Designing an antibody Fv against a glycogen debranching domain protein

A glutamate on a target loop, ringed by heavy-chain side chains, is the landmark of this site. The target is a glycogen debranching N-terminal domain-containing protein from Hyphomicrobiales. The structures and all effects on binding described here come from computation, not experiment.

Target: MSFKVPVGPAQIVIHGGQTILMSKLTGQIDYPSDKGLYFRDTRLLSAWAVYANGEPWDLLNGGAVSYDVARIFLINRAFATEDGAVPAQTLGLVLGRVIDGGMHEDLDITNYGLKPVRFNLEIALRCDFADIFEVEADHIVRRGHIGAR

Starting Fv: VH: DVQLQESGPSLVKPSQTLSLTCSVTGDSVTRYMWSWIRKFPGNRLEYMGFVSSSGKIYYNPSLKSRISITRDTSKNQYYLDLNSVTTEDTATYYCANYSFQYWGQGTLVTVSA VL: DIVLTQSPATLSVTPGNSVSLSCRASQSVYDGLHWYQQKSHESPRLLIKYATERLSGIPSRFSGSGSGTDFTLSINSVETEDFGMYFCQQLYELPFTFGGGTKLEIK

In silico complex, binder last:
């Protein structure tokens, strides 16, 4: 099995069968762009972003560990909670992504700090069901629904 | 774009209750936390308290016997009640969101006989 | 309560010169410190969040540094619109206390 590696900005690409996932090195998928989760010639997922109480996460390390598996290691920025700010670099978040008949993603959180932390792990998703030609032409016809499961 | 706006009386008599409303647009008062802050004459700022997404309420211990913060999610508003006011409660009152990026314009409340 | 001591209380500067404003906490607040500008009859304007993160729309001449107990707001090449009050606030421990402020005024 082979796949086409895009030429351009640094990114993570993993695939399996007719499914391809392209993201930034942080594991995020910003909209609009040519990144996303594709099945055949249709983009199913056009945006994916993770936050801690509204603050983004920083990249420590990550990438494809094989053609169909990626691991991305993230660390928190400082963010506000009901109990005060959690300092930067207190929490780790590991994204484990596997393409196997679809995409599976595990999110593992580690608290390296001394105190319990309560916060919202927030995931923002967008699905536009654009075909690959529409994405490459930067011409998206809105015909999907907004939401995630 | 988040906007906050304080409203309420500008003059309150001593021993009465100061009551203010913060109206929020562009975000929901059910998300994260929503604060009240006041600025006294002479440029001293005091954090008063918050109401949060979980329904948790915090009051600065300096005010806890006198302060009440509540919210109305259907109106997207939250409220400050400060009981038994004195002239020392004269200040400009602000509401602010969880990140303190968005503040209301502030409302001056004068406590005077 | 965590006490924030800002110094100097007043700082007179000729436009074009650079200044540094100090905020010292009575105990470590890690990176949990915000810097605000407040002009007369306006609400506070958040400039720097969490010690070093400049907000979008804030001019690059503003920068924040420090962690723990010692924090600095630097303004390179002060402009006339920069005059006013500057406050720090700690976000690490409730109540989220403020410093007493530094007045930046024209020399």
């Amino acid at each position: 099995m082979s796949f086409k590696v895009p030429v351009g900005p640094a990114q993570i690409v993993i695939h399996g069968g007719q499914t391809i996932l392209m993201s930034k090195l942080t594991g995020q998928i910003d909209y609009p762009s040519d990144k996303g989760l594709y099945f055949r010639d249709t983009r199913l997922l056009s945006a994916w972003a993770v936050y801690a109480n509204g603050e983004p996460w920083d990249l420590l390390n990550g990438g494809a560990v094989s053609y169909d598996v990626a691991r991305i290691f993230l660390i928190n920025r400082a963010f506000a909670t009901e109990d005060g700010a959690v300092p930067a670099q207190t929490l780790g978040l590991v994204l484990g992504r596997v393409i196997d008949g679809g995409m599976h993603e595990d999110l593992d959180i580690t608290n390296y700090g001394l105190k319990p932390v309560r916060f919202n792990l927030e995931i923002a998703l967008r699905c536009d069901f654009a075909d690959i030609f529409e994405v490459e032409a930067d011409h998206i016809v809105r015909r999907g629904h907004i939401g995630a499961r | 774009d988040v906007q906050l706006q304080e409203s309420g009386p500008s003059l309150v008599k001593p021993s009465q209750t100061l009551s203010l409303t913060c109206s929020v647009t562009g975000d929901s008062v059910t998300r994260y936390m929503w604060s009240w802050i006041r600025k006294f004459p002479g440029n001293r700022l005091e954090y008063m308290g918050f109401v949060s997404s979980s329904g948790k309420i915090y009051y600065n211990p300096s005010l806890k016997s006198r302060i009440s913060i509540t919210r109305d999610t259907s109106k997207n508003q939250y409220y400050l009640d400060l009981n038994s006011v004195t002239t020392e409660d004269t200040a400009t009152y602000y509401c602010a969101n969880y990140s303190f990026q968005y503040w209301g314009q502030g409302t001056l409340v004068t406590v005077s006989a | 309560d965590i006490v924030l001591t800002q110094s100097p209380a007043t700082l007179s500067v000729t436009p074009g010169n650079s200044v540094s404003l100090s905020c010292r906490a009575s105990q470590s607040v890690y990176d949990g410190l915000h810097w605000y500008q407040q002009k007369s009859h306006e609400s506070p304007r958040l400039l720097i969040k969490y010690a070093t993160e400049r907000l979008s729309g804030i001019p690059s001449r503003f920068s924040g540094s420090g962690s723990g107990t010692d924090f600095t707001l630097s303004i390179n090449s002060v402009e006339t619109e920069d005059f006013g009050m500057y406050f720090c606030q700690q976000l690490y421990e409730l109540p989220f206390t403020f410093g007493g402020g530094t007045k930046l005024e024209i020399k």

Numbering is sequential along each chain. Binder residues are marked heavy or light, and all others are the target's. The landmark, Glu82, starts out hydrogen bonded to heavy Ser52 and Ser54 and flanked by heavy Phe50 and Lys56. Each design modifies the best design so far and is compared with it.

Design 1. Q: Light Leu91 makes a backbone-to-backbone hydrogen bond with Ala85, and light Tyr92 grazes the surrounding loop and Lys115. What happens on changing light leucine 91 to isoleucine and light tyrosine 92 to tryptophan? A: The predicted effect is strongly negative, and no reliable complex emerges. Branching near the backbone or a larger ring may disturb the fit against this loop.

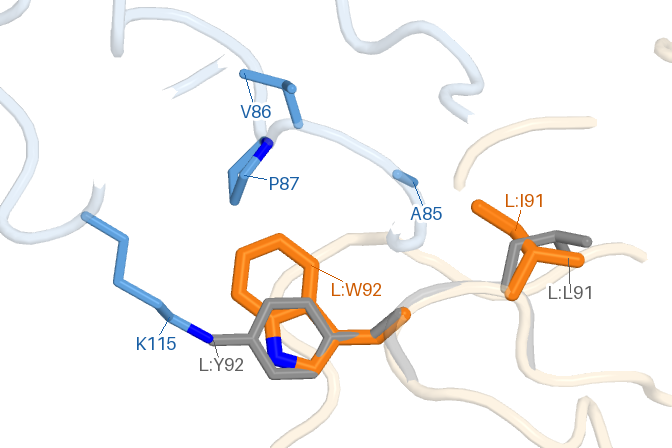
Light leucine 91 to isoleucine and tyrosine 92 to tryptophan, with old side chains gray, new ones orange, and target Ala85, Val86, Pro87 and Lys115 blue. Here and below, any dashes link polar atoms that lie close in one sampled model; the description keeps to bonds found in a majority of the models.

Design 2. Q: Heavy Tyr98 brushes Asn53, Gly54 and Ala80, while light Tyr50 rests on Ala78 and Phe79 and hydrogen bonds to the Ala80 backbone. How do heavy tyrosine 98 to leucine and light tyrosine 50 to tryptophan fare? A: The pair has a large negative predicted effect. The binding mode becomes uncertain, and either substitution could be responsible.

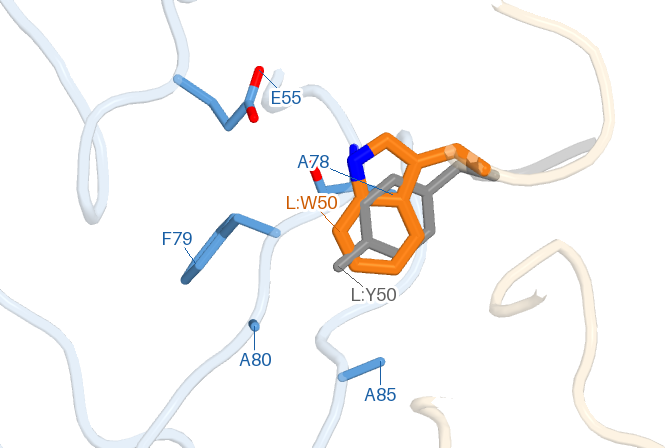
Light tyrosine 50 to tryptophan, beside Ala78, Phe79 and Ala80.

Design 3. Q: Heavy Ser54 hydrogen bonds to Glu82, and light Asp31 to the Ala88 backbone. What follows from heavy serine 54 to threonine, heavy tyrosine 98 to aspartate and light aspartate 31 to serine? A: The predicted effect is sharply negative, with no dependable placement. Both bonds are put at risk, and the new aspartate may be unwelcome on this acidic surface.

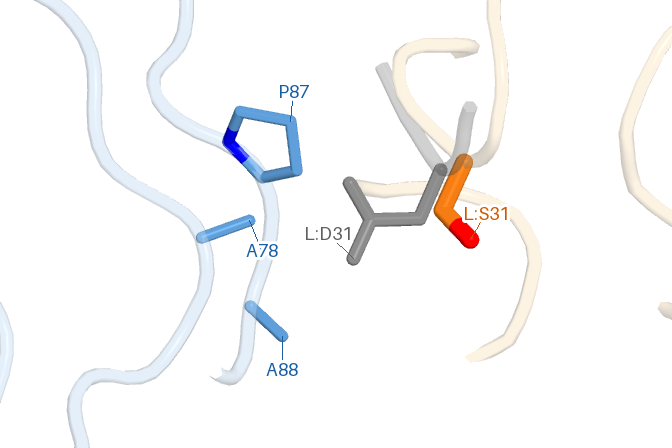
Light aspartate 31 to serine, near Pro87 and Ala88.

Design 4. Q: Heavy Ser52 touches and hydrogen bonds to Glu82. What about heavy serine 52 to lysine, with light aspartate 31 to alanine at the Ala88 contact? A: Here too the predicted effect is strongly negative, and the arrangement is unresolved. Lysine complements glutamate in charge but may be too long here, and alanine has no side-chain partner to offer the Ala88 backbone.

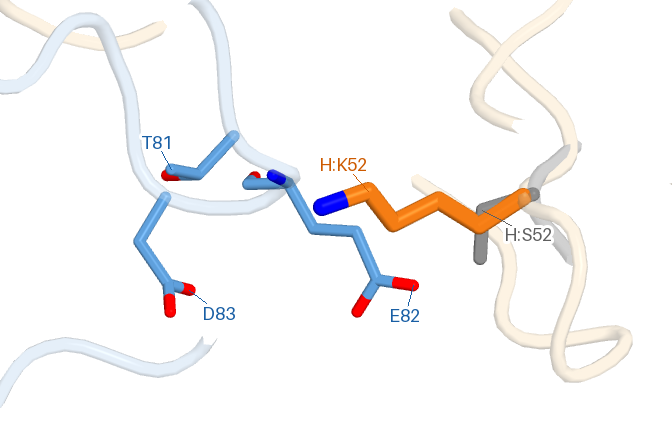
Heavy serine 52 to lysine, near Thr81, Glu82 and Asp83.

Design 5. Q: Light tyrosine 50 to phenylalanine removes a hydroxyl from the ring lying on Ala78 and Phe79 and bonding to Ala80. Does it matter? A: The predicted effect is neutral. The hydrogen bond goes, but the ring now also lies against Ala80, and heavy Met33 settles against Glu82. The hydroxyl appears dispensable. The starting design stays the best design so far.

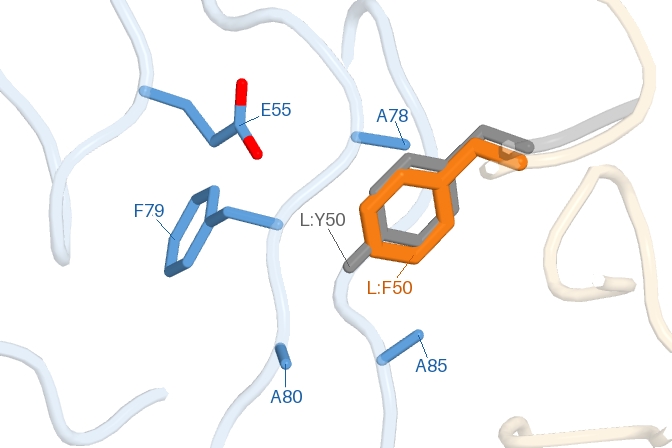
Light tyrosine 50 to phenylalanine, beside Ala78, Phe79 and Ala80.

Design 6. Q: Heavy Phe50 leans on Glu82, and light Leu91 pairs with Ala85. What if light tyrosine 50 to phenylalanine is joined by heavy phenylalanine 50 to tyrosine and light leucine 91 to phenylalanine? A: A large negative effect is predicted, without a trustworthy complex. Since light Phe50 is tolerated alone, suspicion falls on the other substitutions, which both add bulk.

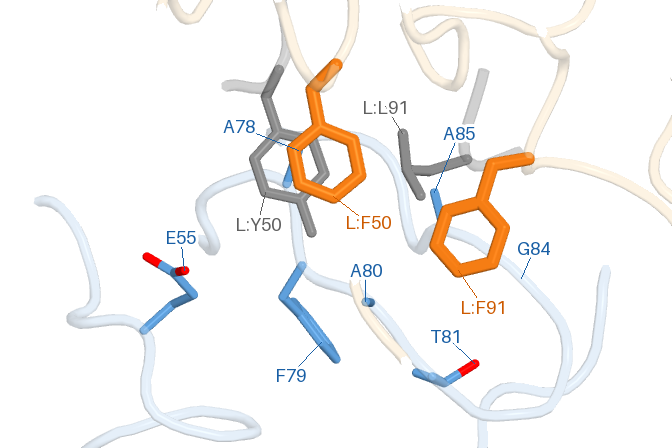
Light tyrosine 50 and leucine 91, each to phenylalanine, near Phe79, Ala80, Gly84 and Ala85.

Design 7. Q: Light Asp31 bonds to Ala88, and light Tyr92 skims Pro87 and Lys115. What comes of light aspartate 31 to glutamate and light tyrosine 92 to arginine? A: The predicted effect is heavily negative, and the docking is uncertain. Glutamate may overreach the backbone partner, while arginine could repel Lys115.

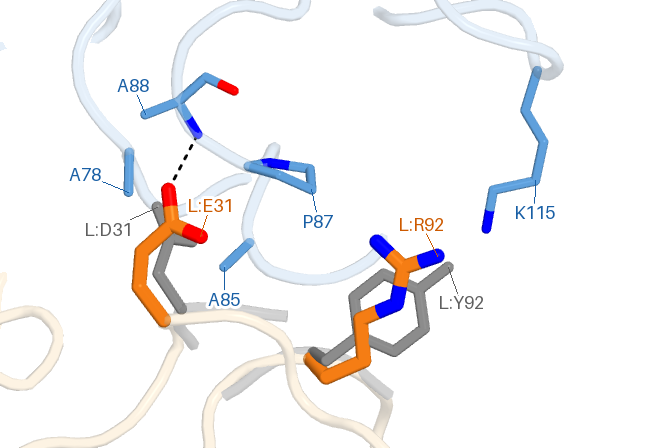
Light aspartate 31 to glutamate and tyrosine 92 to arginine, near Pro87, Ala88 and Lys115.

Design 8. Q: Heavy Thr30 has no lasting target contact, and heavy Met33 only grazes Ala80, Thr81 and Glu82. What do heavy threonine 30 to serine and heavy methionine 33 to phenylalanine do? A: Their predicted effect is positive. Heavy Phe33 sits firmly against that stretch, while heavy Ser30 stays out of contact. The flat, rigid ring probably fills the space better, though it is not tested alone. Both substitutions carry forward.

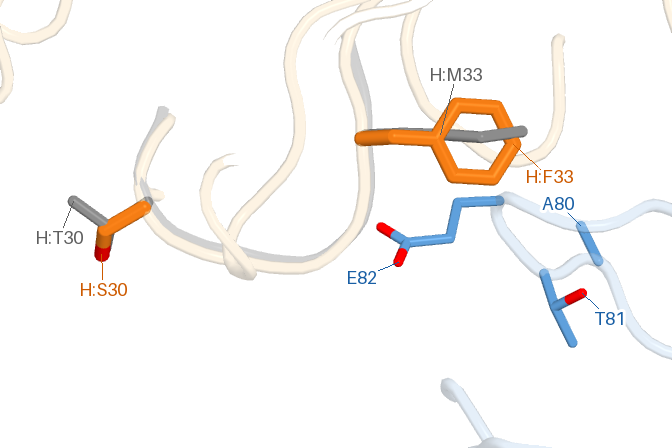
Heavy methionine 33 to phenylalanine and threonine 30 to serine, with Ala80, Thr81 and Glu82.

Design 9. Q: Heavy Tyr98 lies loosely by Asn53 and Ala80, and light Leu91 bonds to Ala85 through its backbone. What results from heavy tyrosine 98 to methionine and light leucine 91 to serine? A: The predicted effect is strongly negative, leaving no credible placement. Serine could in principle keep a backbone bond, so the contacts do not explain this.

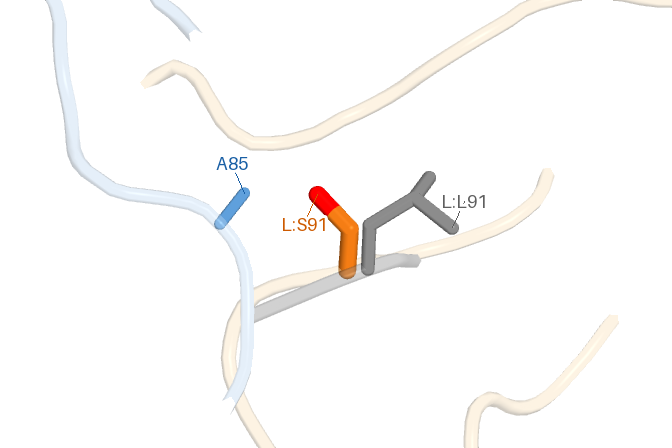
Light leucine 91 to serine, beside Ala85.

Design 10. Q: Light Lys49, a framework residue, forms a salt bridge with Glu55. What is the effect of light lysine 49 to tryptophan? A: This substitution alone has a large negative predicted effect, and the complex is no longer well defined. Tryptophan adds bulk and removes a charge that probably also offsets repulsion between light Glu53 and Glu55.

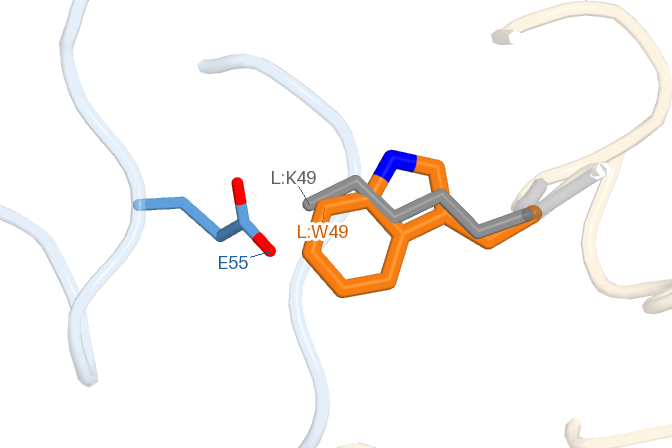
Light lysine 49 to tryptophan, beside Glu55.

Design 11. Q: Light Tyr50 lies on Ala78 and Phe79, light Thr52 makes no steady contact, and light Leu94 brushes Glu82. How do light tyrosine 50 to phenylalanine, threonine 52 to serine and leucine 94 to asparagine fare together? A: The predicted effect is positive. Light Asn94 hydrogen bonds to the Glu82 backbone, light Phe50 extends its contact to Ala80 and Ala85, and light Ser52 stays clear. Heavy Tyr98 gains a bond to the Asn53 backbone. With light Phe50 neutral earlier, the asparagine's amide is a plausible but unproven cause. All three are kept.

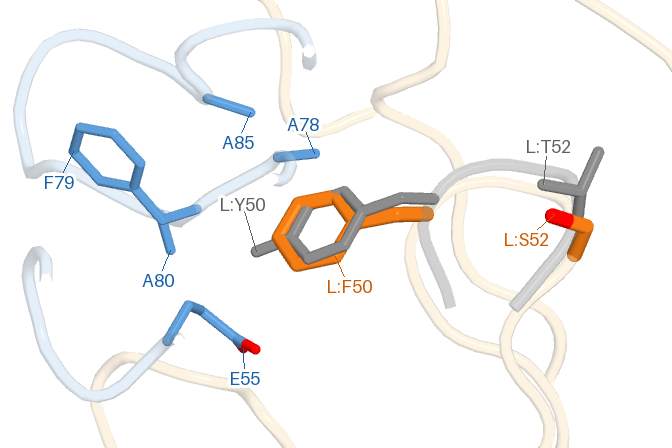
Light tyrosine 50 to phenylalanine and threonine 52 to serine, near Ala78, Phe79, Ala80 and Ala85.

Design 12. Q: Heavy Arg31 grazes Glu122, heavy Phe33 rests on Thr81 and Glu82, and light Tyr30 covers Pro87. What follows from heavy arginine 31 to asparagine, heavy phenylalanine 33 to tryptophan and light tyrosine 30 to leucine? A: The predicted effect is sharply negative, with no reliable fit. A lost charge, an oversized ring or lost aromatic contact with proline could each contribute.

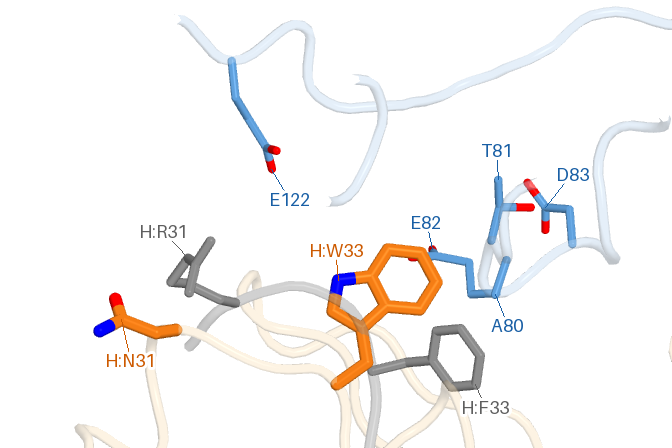
Heavy phenylalanine 33 to tryptophan and arginine 31 to asparagine, near Thr81, Glu82 and Glu122.

Design 13. Q: Heavy Ser99, in CDR-H3, has no consistent target contact. What does heavy serine 99 to asparagine do? A: A positive effect is predicted. Heavy Asn99 just reaches Glu55 and Ala80, and neighboring heavy Tyr98 now presses on Ala80. The benefit may be indirect, through better seating of that ring. This becomes the best design so far.

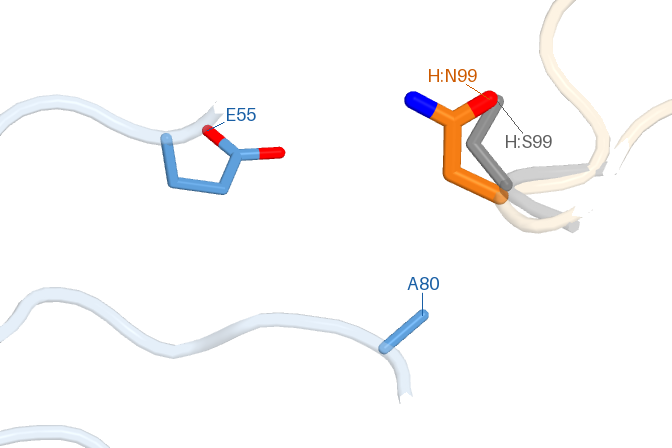
Heavy serine 99 to asparagine, near Glu55 and Ala80.

Design 14. Q: Heavy Phe33 and Phe50 flank Glu82, while heavy Tyr98 contacts Asn53 and Ala80. What happens with heavy phenylalanine 33 to tyrosine, phenylalanine 50 to asparagine and tyrosine 98 to histidine? A: The predicted effect is negative. Heavy Tyr33 adds Ala80 contact and a bond to the Thr81 backbone, but heavy Asn50 hardly reaches Glu82, and heavy His98 keeps only the Asn53 backbone bond. Glu82 also loses its bonds to heavy Ser52 and Ser54 and its contact with heavy Lys56. These losses probably outweigh the gains.

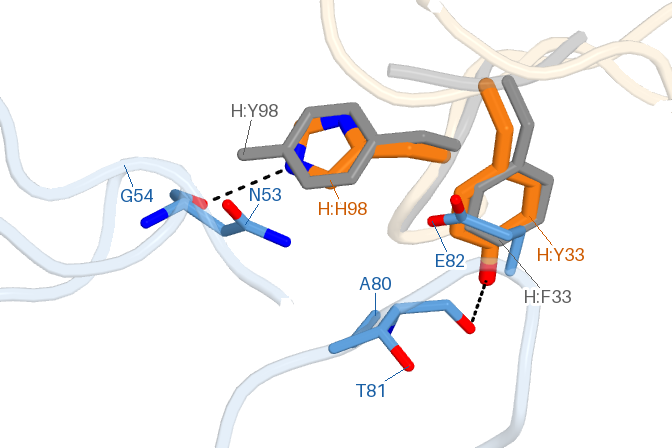
Heavy phenylalanine 33 to tyrosine and tyrosine 98 to histidine, near Asn53, Ala80, Thr81 and Glu82.

Design 13 is the best overall, with a confidently modelled interface and far better predicted binding than the start. It carries heavy Ser30, Phe33 and Asn99, and light Phe50, Ser52 and Asn94.

Final Fv: VH: DVQLQESGPSLVKPSQTLSLTCSVTGDSVSRYFWSWIRKFPGNRLEYMGFVSSSGKIYYNPSLKSRISITRDTSKNQYYLDLNSVTTEDTATYYCANYNFQYWGQGTLVTVSA VL: DIVLTQSPATLSVTPGNSVSLSCRASQSVYDGLHWYQQKSHESPRLLIKFASERLSGIPSRFSGSGSGTDFTLSINSVETEDFGMYFCQQLYENPFTFGGGTKLEIK

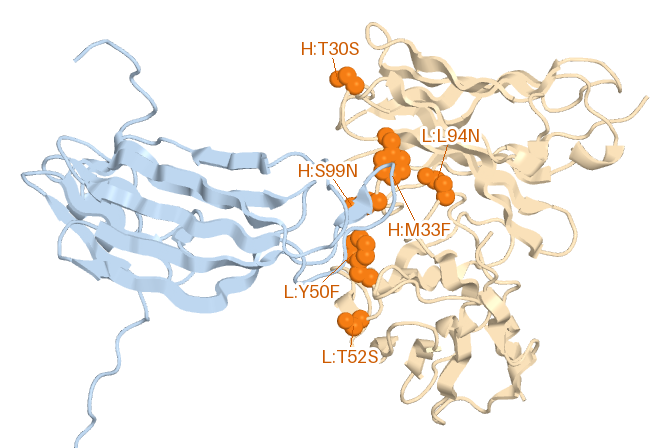
The final complex, target pale blue and binder pale orange, with side chains that differ from the start as orange spheres.

The predictions favor enclosing Glu82 with phenylalanines at heavy 33 and 50, small hydroxyl side chains at heavy 52 and 54, and an amide at light 94 for its backbone. They favor positive partners for the other acids: heavy Lys56 for Asp83, heavy Arg31 for Glu122 and light Lys49 for Glu55. Aromatic rings suit the remaining surface, with heavy Tyr32 at Asn53 and Glu122, heavy Tyr98 at Asn53 and Ala80 beside heavy Asn99, light Phe50 along Ala78 to Ala80, and light Tyr30 on Pro87.

The predictions also favor keeping light Asp31, light Leu91 and heavy Tyr98, although these are only ever replaced alongside other residues. They argue against loosening the enclosure of Glu82, giving up the Glu55 salt bridge, or introducing tryptophan, which accompanies a large predicted loss wherever it is tried.